The target is a bacterial DUF2846 domain-containing protein, or possibly one domain of it: MTRLLVSPALALALYLGGVGPPPALAEGVPNNVALHIIPREVLFFSAATGMWTSVRLDAGERVLQRGAGTNVAAVITNQRAIGFSALQNVTHEIRLPDDETLETFKVEGNVATALTRRRALGFSAATGKWADIERFQPGR

The starting design is a 71-residue minibinder: DDDELERFLDYMARVLNRQDQRLLQQAQQQGGQNQAQLQAQFDAAFQDVMKKFQEIFKSGDFDFSDDDFDQ

The site is mostly strand surface, with loops alongside. The binder's first helix lies across target T104, K106, V111, T113 and L115 and reaches the loops at N110 and A126. Its second helix runs from that A126 loop past target K129, A131 and I133 to R135. All structures here are computed, and the effect of each sequence change is inferred from a prediction rather than measured.

## Variant 1

With the binder replacements F8W, A13V, L24M and Q29E, predicted binding drops sharply. W8 settles against target L115 and A120, and V13 against target K106, E108 and T113, where the old residues made little contact. M24 keeps target L87 but loses A126, and position 29 stays clear of the target. The added bulk may shift the helix, though no single cause stands out.

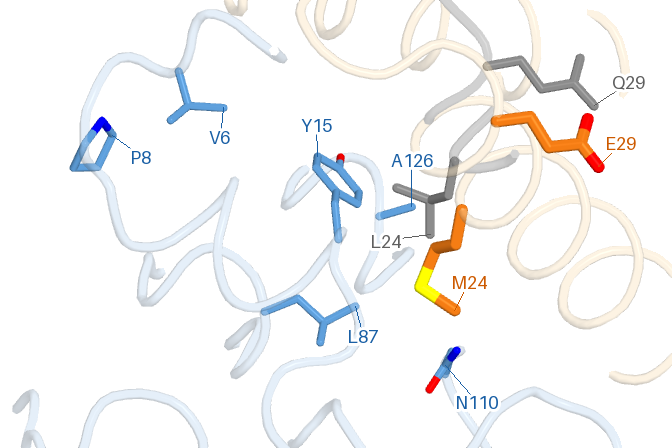
L24M and Q29E with target residues including L87, N110 and A126, with old side chains gray, new ones orange and the target's residues blue. The close-ups each come from a single predicted structure, whose polar contacts are dashed; the discussion ignores those that don't recur across predictions.

## Variant 2

Should N34D and F57L be made, recognition of the target is expected to stay about the same. Loop position 34 makes no lasting contact. Binder F57 covers target L115, A120, I133 and R135, while the smaller leucine reaches only R135, so the ring seems dispensable. The starting design remains the running best.

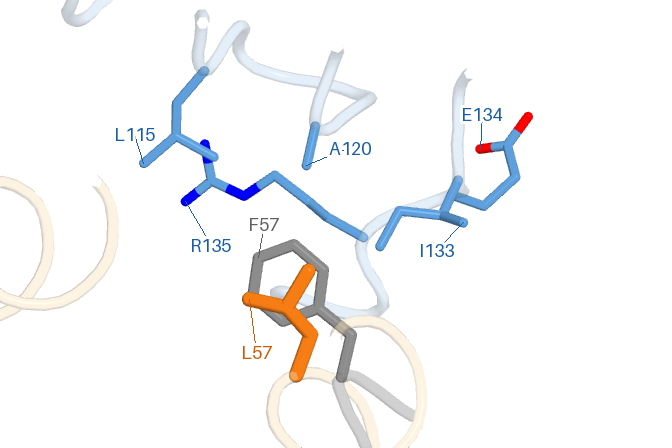
F57L beside target L115, A120, I133 and R135.

## Variant 3

With Q35H and F57L, the modelled association seems to hold. Neither residue at 35 engages the target, and this time L57 touches target I133 as well as R135. Leucine again looks like an adequate substitute, but nothing is carried forward.

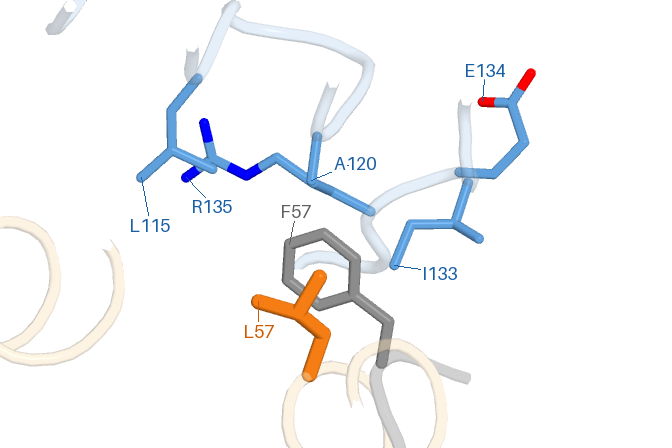
F57L with target L115, A120 and I133 through R135.

## Variant 4

For A13T, F42K, F57L and K58Q, predicted affinity goes up. Where alanine only grazed the surface, T13 rests on target K106 and V111 and hydrogen bonds to T113. K42 keeps the phenylalanine's contact with target A126 and adds a hydrogen bond to its backbone. L57 retains only target R135. Q58 bonds to the backbone of target E134 and lies against F136 and Q137, where lysine just brushed F136.

The new hydrogen bonds plausibly help, though none is tested alone. All four replacements enter the running best.

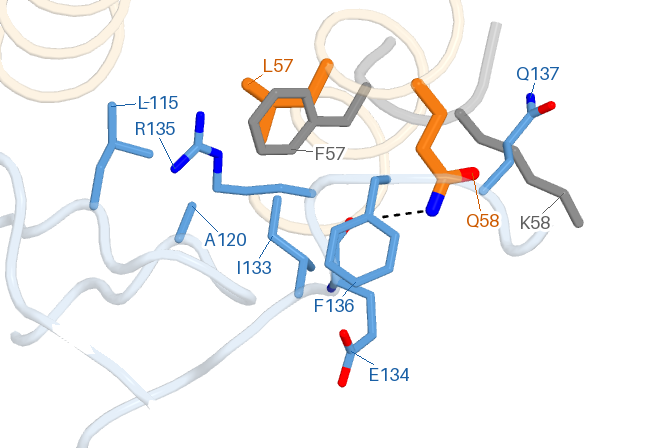
F57L and K58Q near target L115, A120 and I133 through Q137.

## Variant 5

The sequence containing L16H and Q58H is predicted to bind much more loosely than the new running best. H58 reproduces the glutamine's contacts and H16 still touches target V111, but binder D20 loses its packing on target S124 and its bond to the A125 backbone. I suspect position 16, since a polar imidazole is a poorer partner for valine than leucine is.

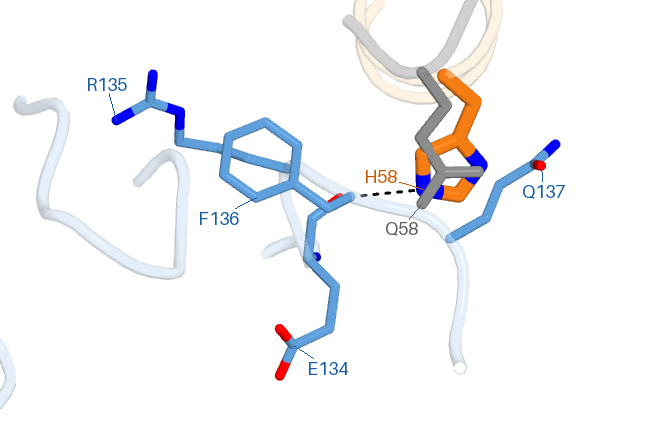
Q58H beside target E134, R135, F136 and Q137.

## Variant 6

Introduced together, L9Q, N17L, Q39L and F53H give a badly compromised predicted affinity. Q9 hydrogen bonds to target T104 and T113 but gives up leucine's packing on A114 and L115. L17 cannot make asparagine's bonds to the backbone of target E108 and N110, and L39 likewise loses the bonds to target Q88 and T127. H53 drops a faint contact with target I133. Swapping polar and hydrophobic character at several matched positions is the likely problem.

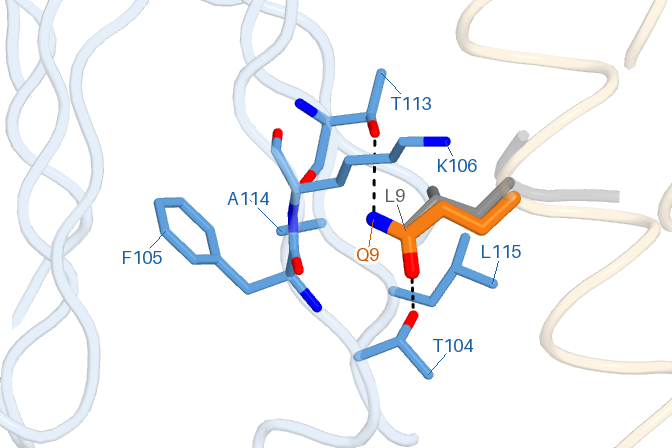
L9Q among target T104 through K106 and T113 through L115.

## Variant 7

What happens with L5M, L9F, Q39K and F46Y is that computed binding falls steeply. M5 stays on target L115, F9 keeps the leucine's partners and adds K106, and Y46 gains bonds to the backbone of target G122 and F123. However, K39 loses the glutamine's hydrogen bonds and puts a positive charge near target K129. That repulsion, or crowding by the larger aromatics, could outweigh the added contacts.

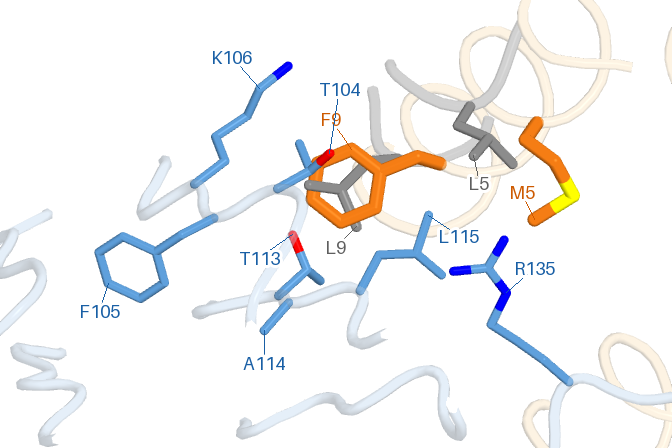
L9F and L5M with target T104 through K106, T113 through L115, and R135.

## Variant 8

Should E6K and Q37E be made, predicted recognition continues essentially unaltered. Neither position holds a contact with the target before or after, which probably explains why even a charge reversal is tolerated. The running best is still variant 4.

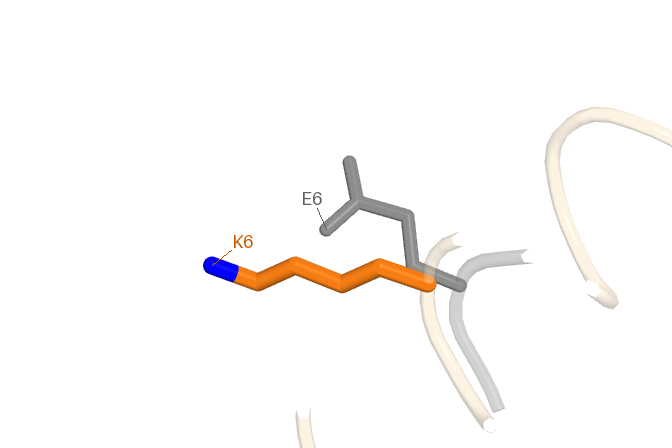
E6K, with no target residue close enough to draw.

## Variant 9

With D20W and M50Q, the modelled association deteriorates severely. The complex cannot be placed with confidence, so only the old contacts can be read. Binder D20 hydrogen bonds to target N110 and S124 and to the backbone of A125 and A126, a network that a bulky indole is unlikely to reproduce. Binder M50 lies on target L121, G122, A131 and I133, a nonpolar patch that should suit glutamine less well. Either replacement could be responsible.

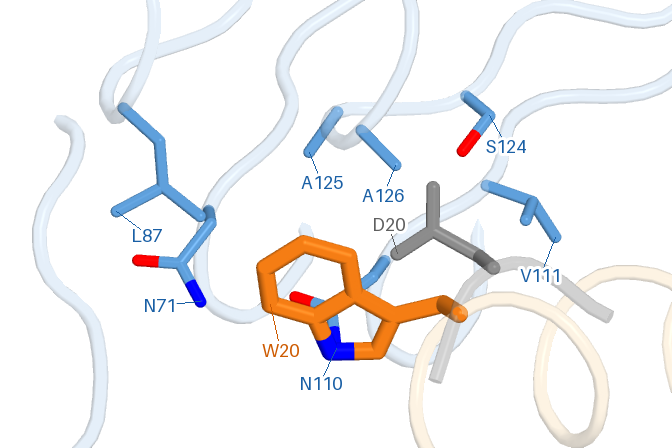
D20W with target residues including N110, V111 and S124 through A126.

## Variant 10

For L5Q, L24I, K42F and Q58M, predicted affinity comes out about level. Q5 keeps target L115 and adds a hydrogen bond to E103, while I24 keeps target L87 but not A126. F42 and M58 give up their bonds to the target backbone, still touching A126 and F136 respectively. Those bonds therefore seem optional, which hints that T13 matters to the gain in variant 4, though compensation here is possible.

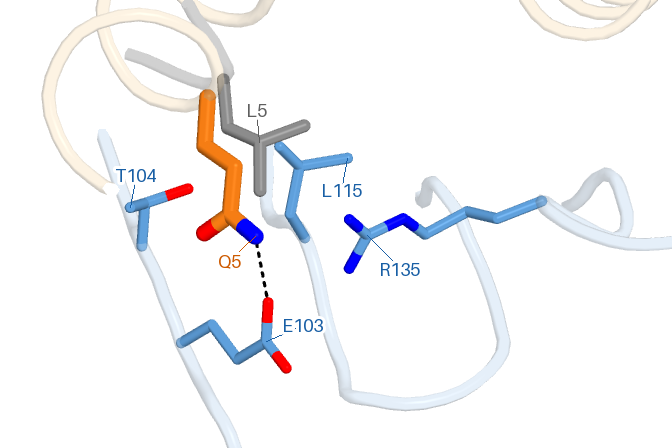
L5Q near target E103, T104, L115 and R135.

## Variant 11

The sequence containing D20E, Q39E, K42Q and M50H is expected to bind far more loosely. The longer E20 keeps most of the loop bonds but loses the one to target N110. E39 trades its hydrogen bonds for a salt bridge with target K129, while binder D43 loses its own bridge to that lysine. Q42 moves from target A126 to bond with T127 and the K129 backbone.

H50 keeps target I133 and bonds to the E134 backbone, but leaves L121, G122 and A131. The new polar contacts apparently cannot replace the original fit.

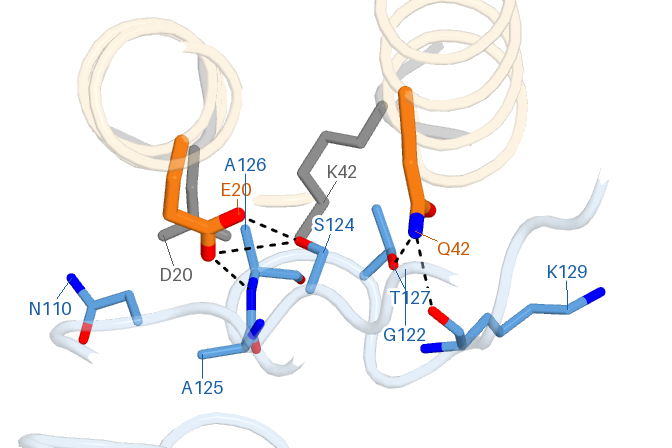
D20E and K42Q with target N110, G122, S124 through T127, and K129.

## Variant 12

Introduced into the binder, D20E, F53Q, Q54M and Q58R give a much weaker computed affinity. E20 again misses the hydrogen bond to target N110, and Q53 loses a light touch on target I133. M54 extends from target I133 to A120 and R135. R58 adds a bond to the target R135 backbone but leaves F136 and Q137. D20E is shared with the previous variant, suggesting that side-chain length matters there, although it is never tested alone.

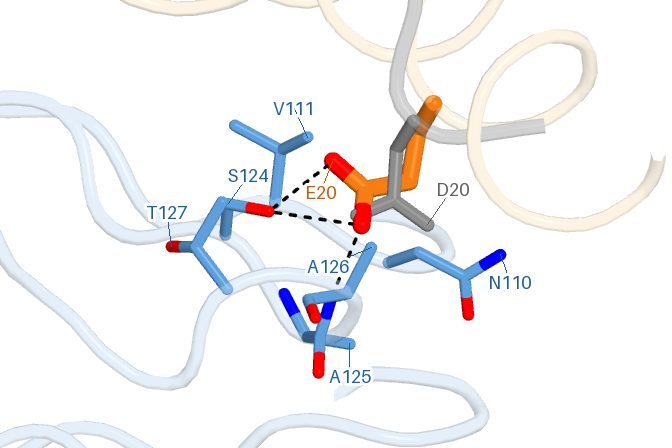
D20E beside target N110, V111 and S124 through T127.

## Variant 13

With D10E and M50S, predicted binding goes down a long way. Binder D10 forms a salt bridge with target K106, whereas E10 hardly reaches that lysine despite having the same charge. Serine is too short to cover methionine's patch and only skims target A131 and I133. An ion pair and hydrophobic packing disappear together, so their costs cannot be separated.

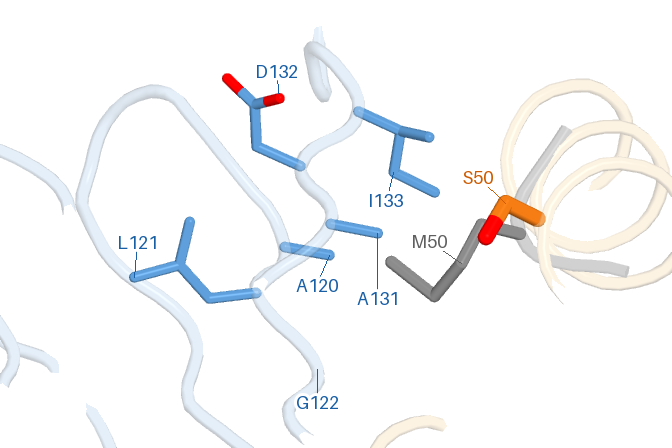
M50S over target A120 through G122 and A131 through I133.

## Variant 14

Should D20N, L23R, Q39E and Q47E be made, recognition is predicted to deteriorate greatly. N20 still bonds to target N110 and S124, but not to the backbone of A125 and A126. A carboxylate probably accepts bonds from that loop's NH groups better than a neutral amide does. E39 loses the glutamine's hydrogen bonds, this time without a salt bridge. R23 gives up slight contacts with target A126 and T127, and E47 one with A131.

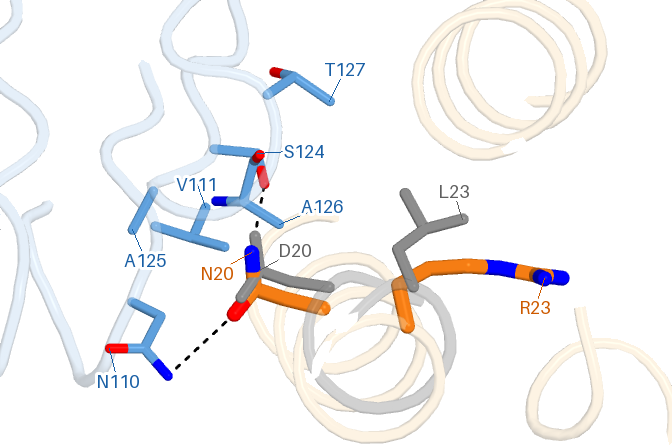
D20N and L23R near target N110, V111 and S124 through T127.

## Variant 15

With R7L and Y11K, the modelled association seems to improve. Neither position engages the target before or after. Elsewhere, binder L23 and L57 gain packing on target A126 and I133 respectively, and binder M12 loses target T113. Both gains also occur in variants that fare worse, so the contacts do not explain this result. An indirect effect on the helix is possible. Both replacements join the running best.

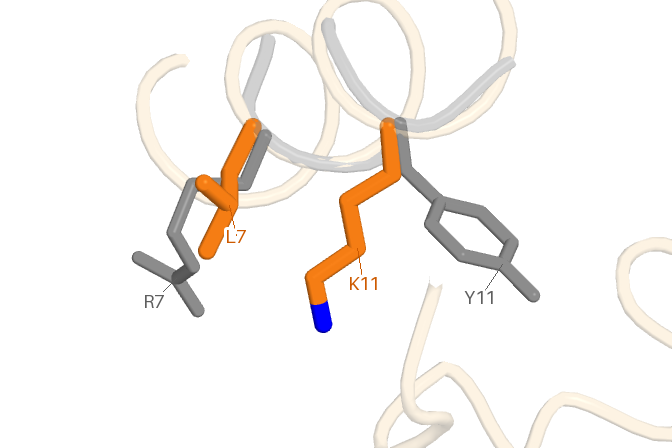
R7L and Y11K, with no target residue close enough to draw.

## Variant 16

For S65D and D68E, predicted affinity is roughly flat. Both sit in the binder's C-terminal tail and make no lasting target contact. Binder Q58 loses its bond to the backbone of target E134, another sign that this bond is optional. Neither replacement is kept.

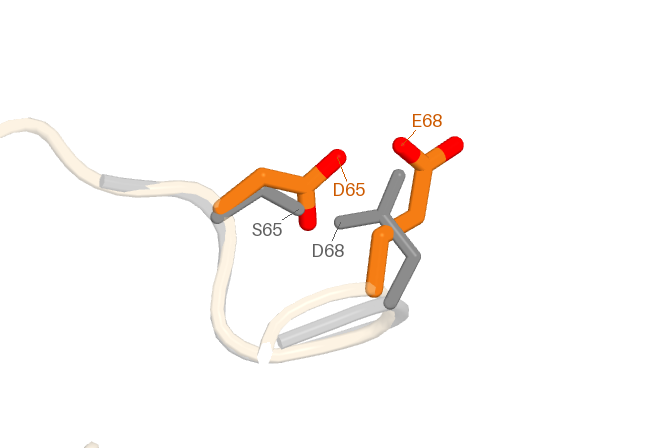
S65D and D68E, with no target residue close enough to draw.

## Variant 17

The sequence containing L24Q and Q37E is predicted to bind about as tightly as the running best. Q24 lies against target L87 and A126 as leucine does, and position 37 again makes no contact. Position 24 seems to accept a polar side chain as well as a hydrophobic one.

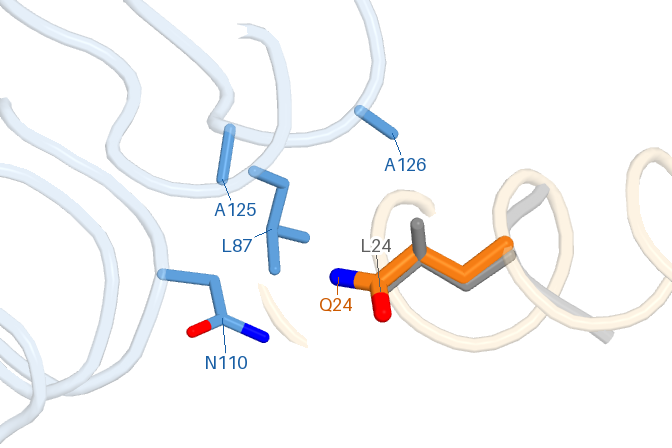
L24Q beside target L87, N110, A125 and A126.

## The overall best and what this target wants

The overall best is variant 15, which carries R7L, Y11K, A13T, F42K, F57L and K58Q. It has a confidently modelled interface and is predicted to bind far better than the start: DDDELELFLDKMTRVLNRQDQRLLQQAQQQGGQNQAQLQAQKDAAFQDVMKKFQEILQSGDFDFSDDDFDQ

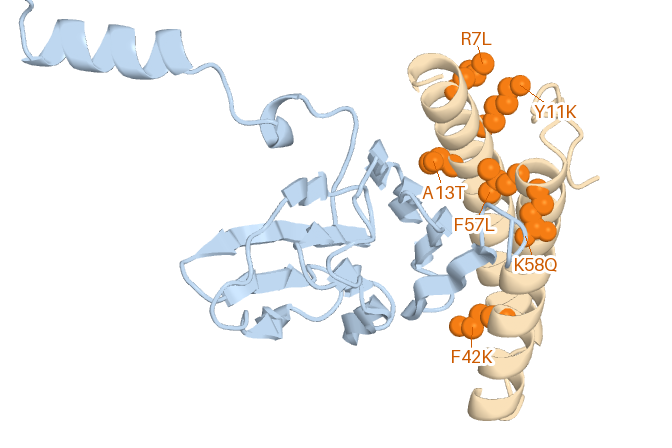
The final complex, with the target pale blue, the binder pale orange and side chains that differ from the start as orange spheres.

Because the replacements come in groups, advice on any one position is an inference. On the first helix, the predictions favor leucines at 9 and 16, against target T113 to L115 and V111 respectively. They favor aspartate at 10 for target K106, threonine at 13 for target T113, and asparagine at 17 for the backbone of target E108 and N110. Aspartate at 20 looks especially important for target N110 and the S124 to A126 stretch, as every variant that changes it fares far worse.

On the second helix, they favor glutamine at 39 beside target T127, aspartate at 43 for target K129, phenylalanine at 46, and methionine at 50 across target L121, G122, A131 and I133. Binder positions 5, 24, 42, 57 and 58 appear more forgiving.

The predictions argue against polar residues at 9, 16 or 50, extra bulk at 9 or 20, a positive charge near target K129, and lengthening the aspartates at 10 and 20 to glutamate. On this surface, a side chain's reach and hydrogen-bond geometry seem to matter more than simply adding contacts.